# A nanobody against an IraD/Gp25-like protein

## The starting interface

The starting design is a nanobody that lies across a helical face and a neighbouring strand of an IraD/Gp25-like domain-containing protein from Desulfurobacterium indicum. All structures and binding outcomes here are computed, not measured.

Target: MVEGIEDLRQRVRIVLETPKGFDPHRPEFGSNIWQWLDRPFTEAMPNVIAEAYEAIERWITDFKVSQIKVEEANENGRFFFSIRGIWNGEAVEVEV

Starting binder: EVQLVESGGGLVQAGGSLRLSCVASGINANLYFMAWYRQPPGNERDWVATIFRDGTSYADSVKGRFTVSRDNAKNTLYLQMNSLEPEDTATYYCWDRNDNIWGQGTLVTVSS

A model of the two together, with the target as the first chain:
Amino acid sequence: MVEGIEDLRQRVRIVLETPKGFDPHRPEFGSNIWQWLDRPFTEAMPNVIAEAYEAIERWITDFKVSQIKVEEANENGRFFFSIRGIWNGEAVEVEV
Amino acid sequence: EVQLVESGGGLVQAGGSLRLSCVASGINANLYFMAWYRQPPGNERDWVATIFRDGTSYADSVKGRFTVSRDNAKNTLYLQMNSLEPEDTATYYCWDRNDNIWGQGTLVTVSS
Repeated sequence: MVEGIEDLRQRVRIVLETPKGFDPHRPEFGSNIWQWLDRPFTEAMPNVIAEAYEAIERWITDFKVSQIKVEEANENGRFFFSIRGIWNGEAVEVEV
Repeated sequence: EVQLVESGGGLVQAGGSLRLSCVASGINANLYFMAWYRQPPGNERDWVATIFRDGTSYADSVKGRFTVSRDNAKNTLYLQMNSLEPEDTATYYCWDRNDNIWGQGTLVTVSS
């Protein structure tokens, strides 16, 4: 059973890692962050931030995001995020 | 068409501060997803900071020193730069993600 902030972190991870269209019952669920993985960092960063923000704003409505930090992909070809915001009236930071 | 004009660049000594402005004009101009970039002399353009609806994001090299903000009444994006270092010397550009439009840039020179 996943509770509290860990539940929020897992929900954020899922929405950012799920490509849009992957769930046929919810074709708009997810993000298109994946399309930026092979692009230069300077081109990718504002777009990755925008994709992440829009996905969370749409699908994780109890989390009001104020800051997003993006680390470039590791050897597994993914971005890492540190996301700060307000959840249930508390300032929190989740890492995904 | 949206147009972006940067201003506020100049010569400043290390440790100093400078505030850049980016004025957006045009029909339906908005500052919803905007970014600052910089291009050091002889180098590639590099991302500095992004502002989105209710938040911001910064490159590690400027975090804690630079602050991006927006004044929607004036259609102006700002970059407050504190604790400037010679490595911050660059032409600074604003970018509007919605229309994929760049300004023409403003030069910042930080002397030691």

Numbering is sequential along each chain and follows no antibody scheme. The binder's Tyr37 and Trp47 hydrogen-bond to target Thr42 and, with Trp95, cover target Pro46. In CDR2, binder Thr56 pairs backbone to backbone with target Ser66 and Ile68. The binder's Arg53, Asp60 and Arg97 form salt bridges with target Glu57, Lys69 and Glu54, respectively.

## CDR2 between helix and strand

The first mutant changes the binder's glycine 55 to alanine, where the glycine grazes target Ser66. Carrying this mutation, the binder is predicted to attach about as firmly as before. The new methyl group meets target Tyr53, but binder Phe33 loses that residue, so gains and losses may cancel. The starting design stays.

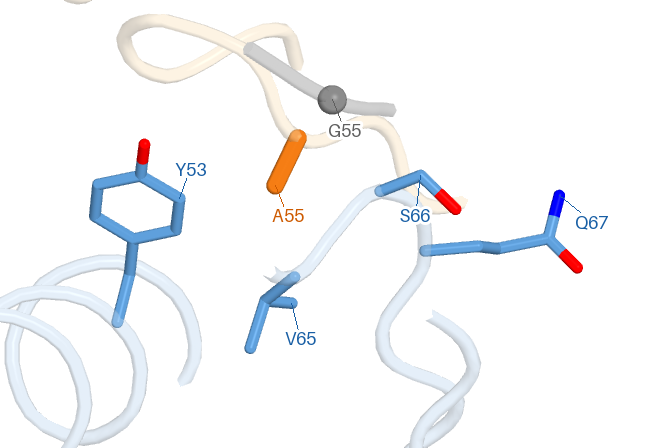
Glycine 55 to alanine near target Tyr53 and Ser66, with the old side chain gray, the new one orange and the target's residues blue. These views use one predicted model apiece and draw its polar contacts as dashes; the text follows the consensus of the predictions, so the two can differ.

Next, arginine 53 to lysine accompanies glycine 55 to glutamate. The arginine lies against target Tyr53 as well as pairing with Glu57. After these mutations, the binder is predicted to bind far more loosely, and no reliable placement emerges. Lysine keeps the charge but lacks arginine's flat guanidinium group, while glutamate adds bulk and charge beside the target strand. Either could be responsible.

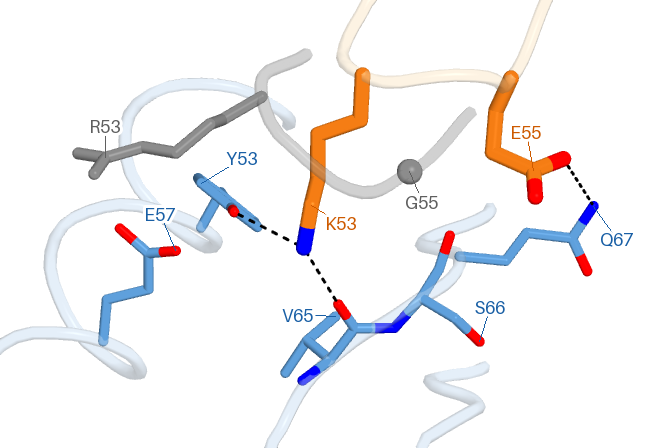
Arginine 53 to lysine and glycine 55 to glutamate, with target Tyr53, Glu57 and Ser66.

Tyrosine 32 to phenylalanine is paired with phenylalanine 52 to serine. The tyrosine only brushes target Tyr53 and Glu57, whereas the phenylalanine nestles among target Ile49, Tyr53, Val65 and Ile68. The computed verdict is strongly detrimental, with the binder's position left uncertain. A small polar serine plausibly leaves that hydrophobic patch uncovered, although the two mutations are not separated.

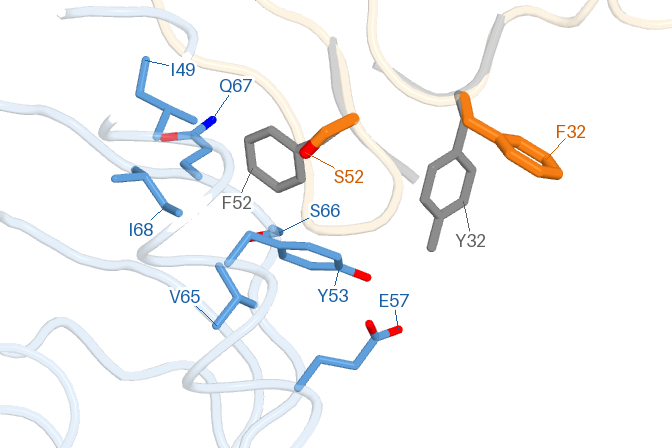
Phenylalanine 52 to serine and tyrosine 32 to phenylalanine, overlaid on the earlier pose near target Ile49, Tyr53 and Ile68.

Serine 57 to isoleucine replaces a residue that touches target Ile49 and hydrogen-bonds to the backbone of Ile68. In this mutant, interaction with the target is expected to be heavily disfavoured. No dependable complex is modelled, perhaps because a branched side chain is too large for the space beside the strand.

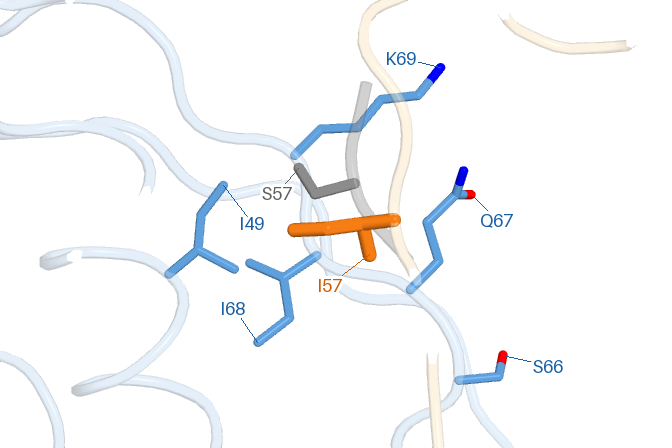
Serine 57 to isoleucine beside target Ile49 and Ile68.

Phenylalanine 52 to tryptophan and glycine 55 to asparagine enlarge the residue in the hydrophobic patch and the one by target Ser66. The mutant's predicted affinity falls sharply. Its binding geometry is unresolved, but crowding at either site could push CDR2 away.

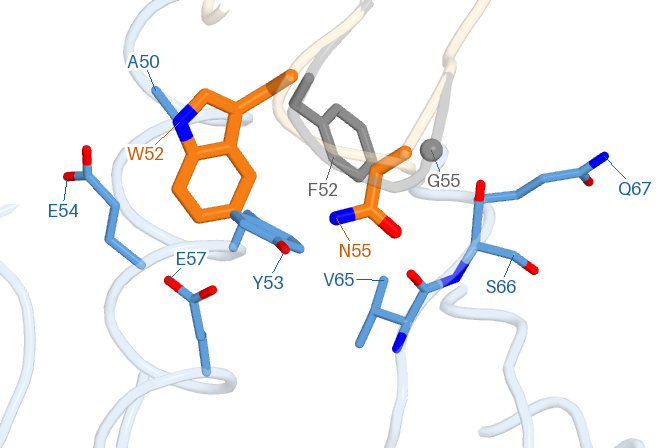
Phenylalanine 52 to tryptophan and glycine 55 to asparagine, superimposed on the earlier pose with target Tyr53, Val65 and Ser66.

A triple mutant combines aspartate 54 to tyrosine, glycine 55 to proline and threonine 56 to proline. The aspartate skims target Tyr53, Val65 and Ser66, and the threonine provides the backbone pairing. Carrying these mutations, the binder is predicted to attach far less firmly and has no convincing placement. Proline lacks an amide hydrogen and restricts the backbone, so disrupted pairing is a reasonable guess. The starting design remains the best design so far.

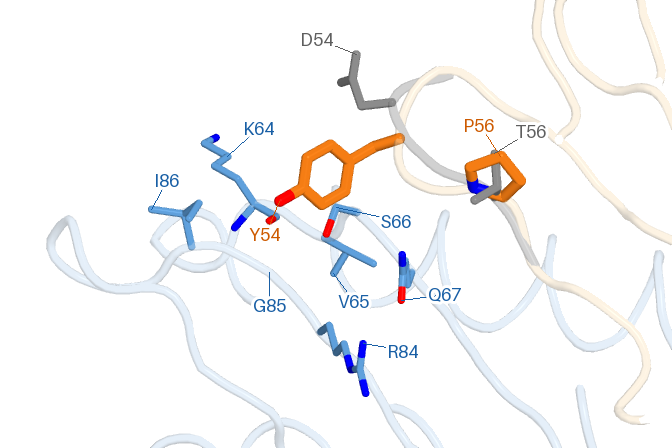
Aspartate 54 to tyrosine and threonine 56 to proline, overlaid on the earlier pose beside target Val65, Ser66 and Gln67.

Phenylalanine 52 to valine and serine 57 to alanine shrink both the ring in the hydrophobic patch and the residue bonded to target Ile68. After these mutations, the binder is predicted to bind more tightly. Val52 contacts target Ala50 and Tyr53, and Ala57 keeps Ile49. The serine's hydrogen bond disappears, as does the salt bridge from binder Arg97, so the contacts alone do not explain the gain. Compact nonpolar side chains may let the loop sit more comfortably. The pair is carried forward.

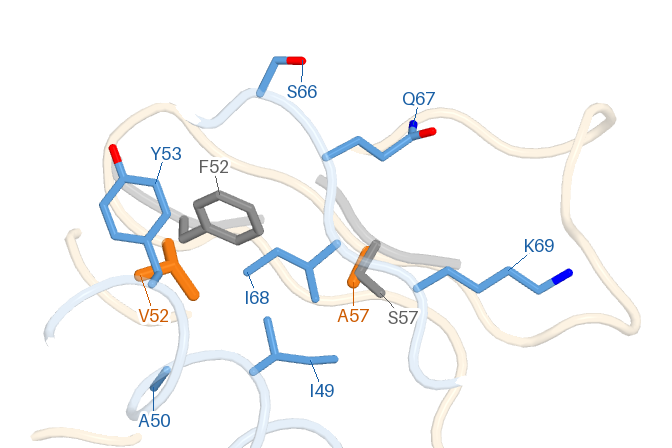
Phenylalanine 52 to valine and serine 57 to alanine, with target Ile49, Ala50, Tyr53 and Ile68.

Threonine 56 to asparagine alters the residue paired with target Ser66 and Ile68. The computed verdict is beneficial. Asn56 preserves the pairing and adds a hydrogen bond to target Gln67, while binder Val52 gains contact with target Ile49. The added bond may steady the loop, and this mutant becomes the best design so far.

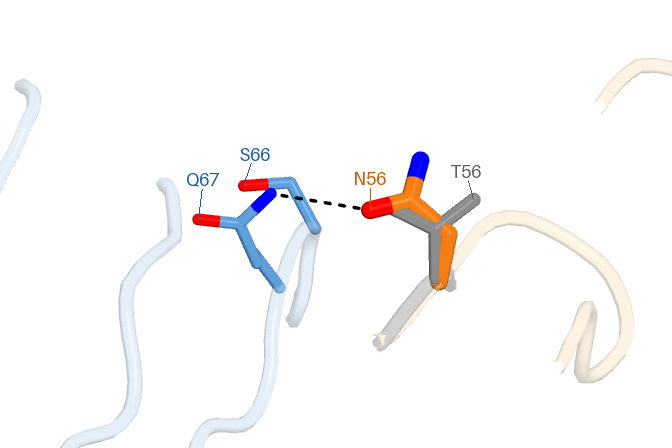
Threonine 56 to asparagine beside target Ser66 and Gln67.

The next mutant combines valine 52 to methionine, asparagine 56 to threonine and asparagine 98 to tyrosine. The valine touches target Ile49, Ala50 and Tyr53, Asn56 bonds to Gln67, and Asn98 has no lasting partner. Interaction with the target is expected to be strongly disfavoured. Met52 reaches target Ile68 but leaves Ala50, the Gln67 bond goes, and Tyr98 finds no steady contact. Binder Trp47 and Thr50 also lose target Phe41 and Pro46, suggesting a shifted fit. The mutations are not kept.

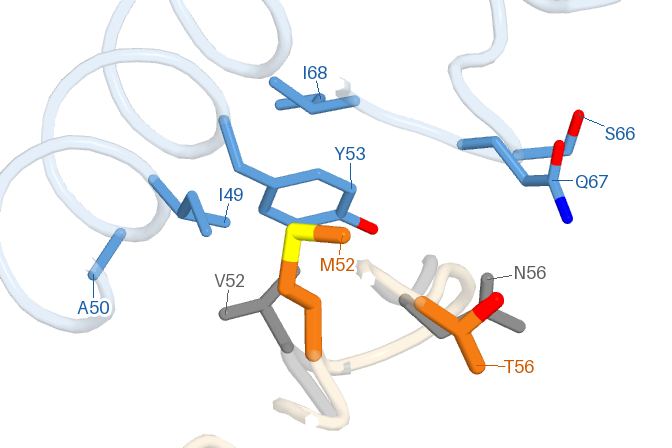
Valine 52 to methionine and asparagine 56 to threonine, with target Ile49, Tyr53, Gln67 and Ile68.

## The helical face

Alanine 35 to threonine, at the edge of target Pro46, comes with valine 52 to threonine, against target Ile49, Ala50 and Tyr53. Predicted affinity drops steeply, and the model offers no trustworthy arrangement. Threonine resembles valine in shape, but each mutation brings a hydroxyl toward a nonpolar surface, where losing water may be costly.

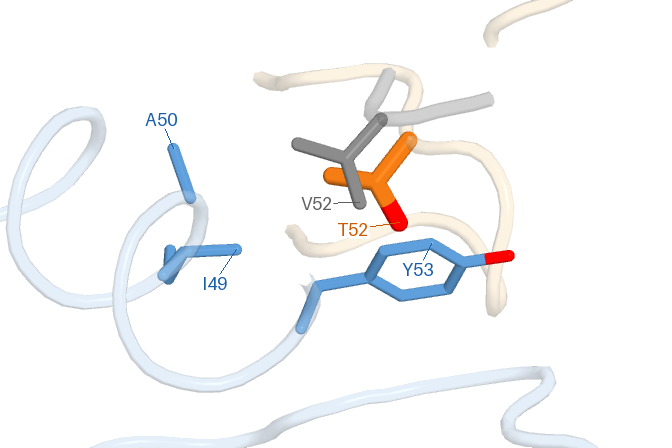
Valine 52 to threonine, superimposed on the earlier pose near target Ile49, Ala50 and Tyr53.

Phenylalanine 33 to histidine changes a CDR1 ring resting against target Ala50 and Glu54. Carrying it, the binder is predicted to attach less firmly. His33 hydrogen-bonds to the glutamate but gives up the close packing, apparently a poor exchange in this setting.

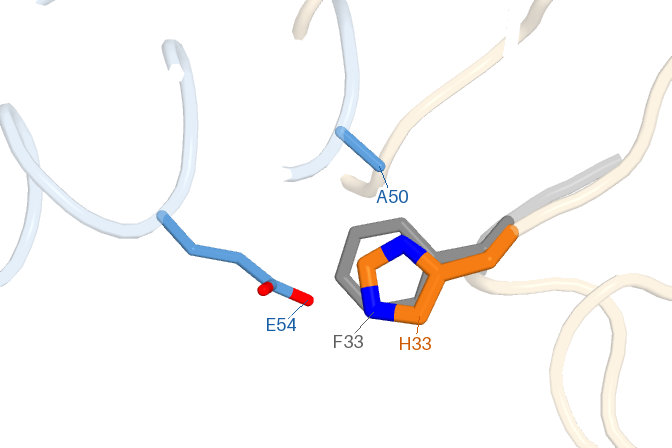
Phenylalanine 33 to histidine beside target Ala50 and Glu54.

Phenylalanine 33 to isoleucine removes the same ring, while threonine 50 to asparagine replaces a residue touching target Pro46 and Ile49. After these mutations, the binder is expected to bind much more loosely, with no well-defined position. Isoleucine may fit the ring's space poorly, or asparagine may be too polar for its surroundings. The Asn56 mutant is still the best design so far.

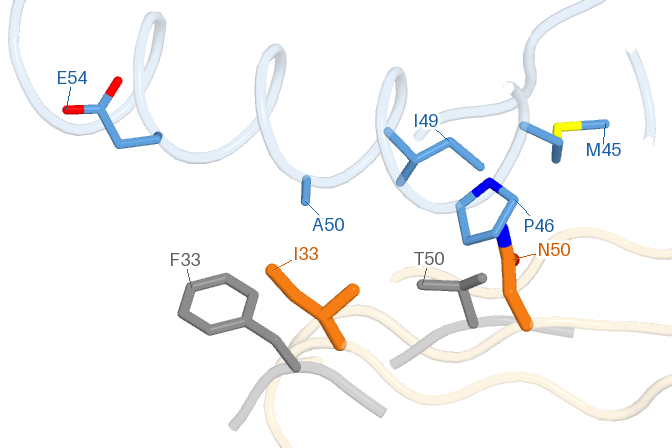
Phenylalanine 33 to isoleucine and threonine 50 to asparagine, with target Pro46, Ile49, Ala50 and Glu54.

## The strand edge and its neighbours

Asparagine 56 to glutamine lengthens, by one methylene, the residue bonded to target Ser66, Gln67 and Ile68. The computed verdict is strongly detrimental. Gln56 only grazes these residues, even the backbone pairing is gone, and binder Val52 loses target Ile49. The longer side chain seemingly cannot settle without displacing the loop.

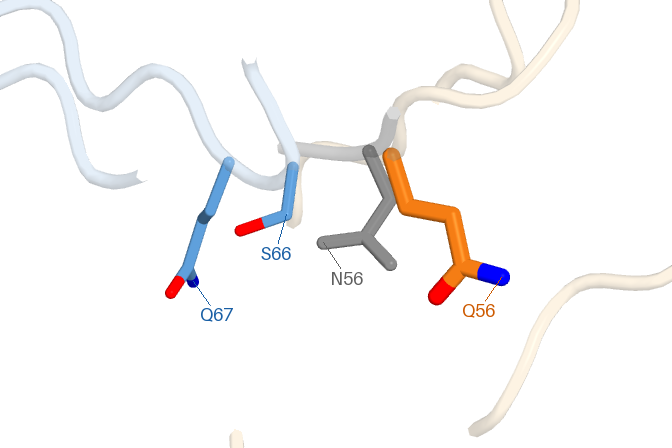
Asparagine 56 to glutamine near target Ser66 and Gln67.

Phenylalanine 33 to histidine now joins glycine 55 to alanine and asparagine 56 to threonine. Beforehand, the ring contacts target Ala50 and Glu54, the glycine skims Tyr53, Val65 and Ser66, and the asparagine bonds to Gln67. Interaction with the target is expected to be favoured, making this the best design so far. His33 both hydrogen-bonds to Glu54 and lies against it, Ala55 fits closely against the residues glycine skimmed, and Thr56 keeps the backbone pairing without the Gln67 bond.

Earlier, His33 alone was predicted to hurt, Ala55 was neutral, and Thr56 was outdone by asparagine. Their effects appear to depend on the surrounding residues, so the credit belongs to the combination.

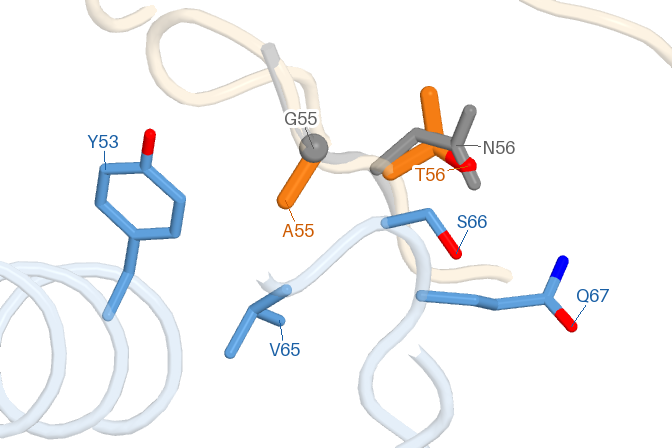
Asparagine 56 to threonine and glycine 55 to alanine, with target Tyr53, Val65, Ser66 and Gln67.

Valine 52 to methionine and asparagine 98 to tyrosine return, now with alanine 55 to glycine. The valine contacts target Ala50 and Tyr53, the alanine contacts Tyr53, Val65 and Ser66, and the asparagine has no steady partner. Predicted affinity decreases greatly, and no credible complex forms in the model. Losing the methyl group may contribute. Methionine is again suspect, though it never appears without Tyr98. These mutations are dropped.

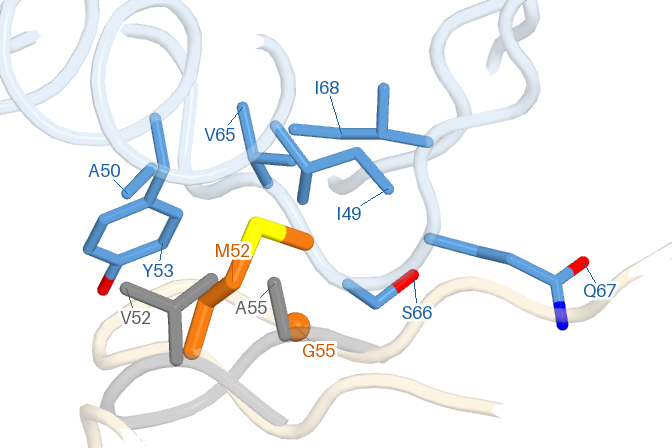
Valine 52 to methionine and alanine 55 to glycine, overlaid on the earlier pose with target Ala50, Tyr53, Val65 and Ser66.

## The rim of the interface

Tyrosine 32 to aspartate, aspartate 54 to threonine and aspartate 99 to asparagine come together. Of the old residues, only Asp54 now touches the target, lightly, at Tyr53, Val65 and Ser66. Carrying these mutations, the binder is predicted to attach about as firmly. Thr54 hydrogen-bonds to target Tyr53 and the backbone of Val65, while the other two stay clear. Such bonds may merely replace bonds to water, and the best design so far stands.

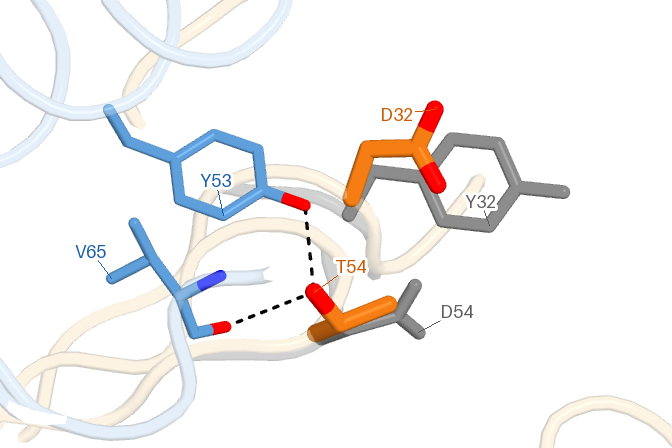
Aspartate 54 to threonine and tyrosine 32 to aspartate, with target Tyr53 and Val65.

Aspartate 54 to threonine recurs at that light contact, alongside asparagine 28 to isoleucine, away from the target. After these mutations, the binder is predicted to bind much as before. Ile28 remains unengaged and Thr54 only brushes the surface, suggesting that its earlier hydrogen bonds are marginal.

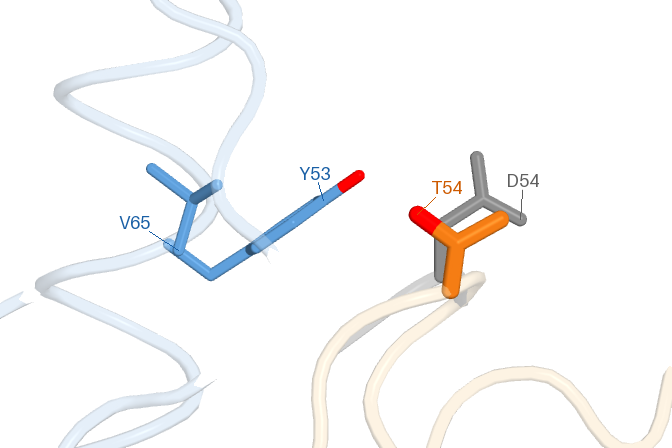
Aspartate 54 to threonine near target Tyr53 and Val65.

Alanine 29 to serine and aspartate 99 to asparagine alter CDR1 and CDR3 residues without lasting target contacts. The computed verdict is inconsequential. Neither replacement finds a partner, which probably explains the indifference.

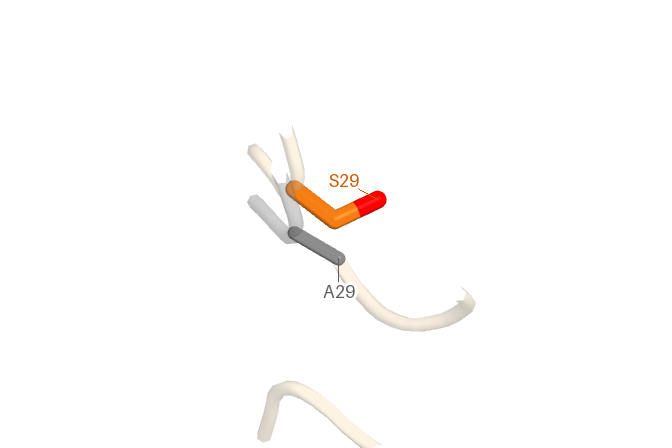
Alanine 29 to serine, with no target residue close enough to draw.

Asparagine 28 to isoleucine is also made alone, at the same outlying site. Interaction with the target is expected to be essentially unaffected. The isoleucine makes no steady contact, so its hydrophobic surface presumably goes unused. It is not kept.

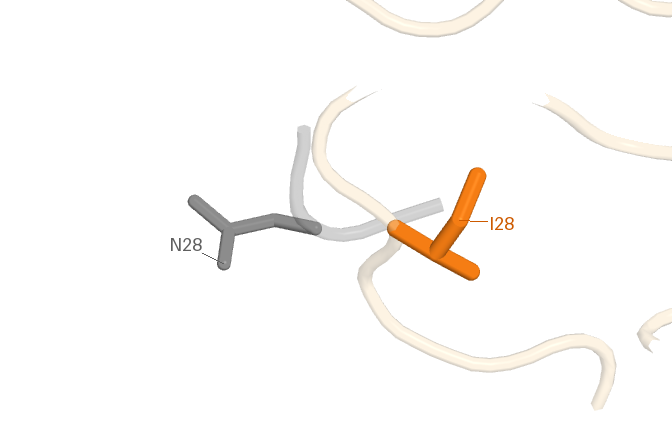
Asparagine 28 to isoleucine, with no target residue near enough to show.

## What the target asks of a binder

The best design overall differs from the start at His33, Val52, Ala55 and Ala57. It is predicted to bind far better, although its modelled interface is only moderately certain.

Final binder: EVQLVESGGGLVQAGGSLRLSCVASGINANLYHMAWYRQPPGNERDWVATIVRDATAYADSVKGRFTVSRDNAKNTLYLQMNSLEPEDTATYYCWDRNDNIWGQGTLVTVSS

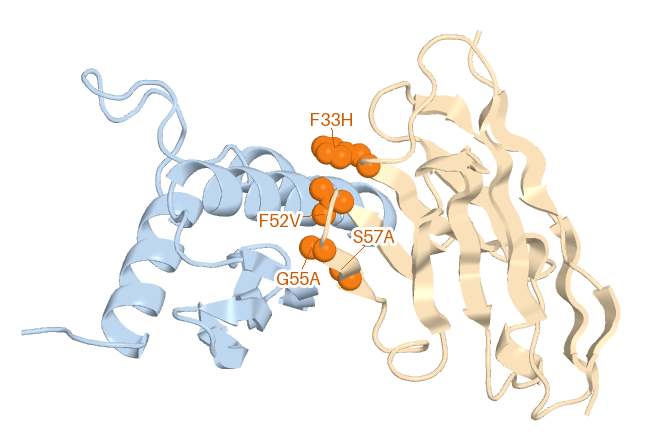
The final complex, with the target pale blue, the binder pale orange and side chains that differ from the start as orange spheres.

The predictions favour covering the target's nonpolar helical surface, from Met45 to Tyr53, while pairing backbones at Ser66 and Ile68. Binder Tyr37, Trp47 and Trp95 supply aromatic cover around target Pro46, and Asp60 and Arg97 bond to target Lys69 and Asn47, though none of these is varied. Binder Arg53 complements target Tyr53 and Glu57.

In CDR2, the favoured combination is compact and nonpolar, with valine at 52 and alanine at 55 and 57. Threonine or asparagine at 56 preserves the pairing. At 33, phenylalanine serves well, while histidine facing target Glu54 is favoured only in company with Ala55 and Thr56.

The predictions argue against isoleucine at 57 and glutamine at 56. They also warn, through combined mutants only, against prolines in the pairing segment, larger polar residues at 55, and polar residues, methionine or tryptophan at 52. The changes tried at binder positions 28, 29 and 99, away from the target, offer little.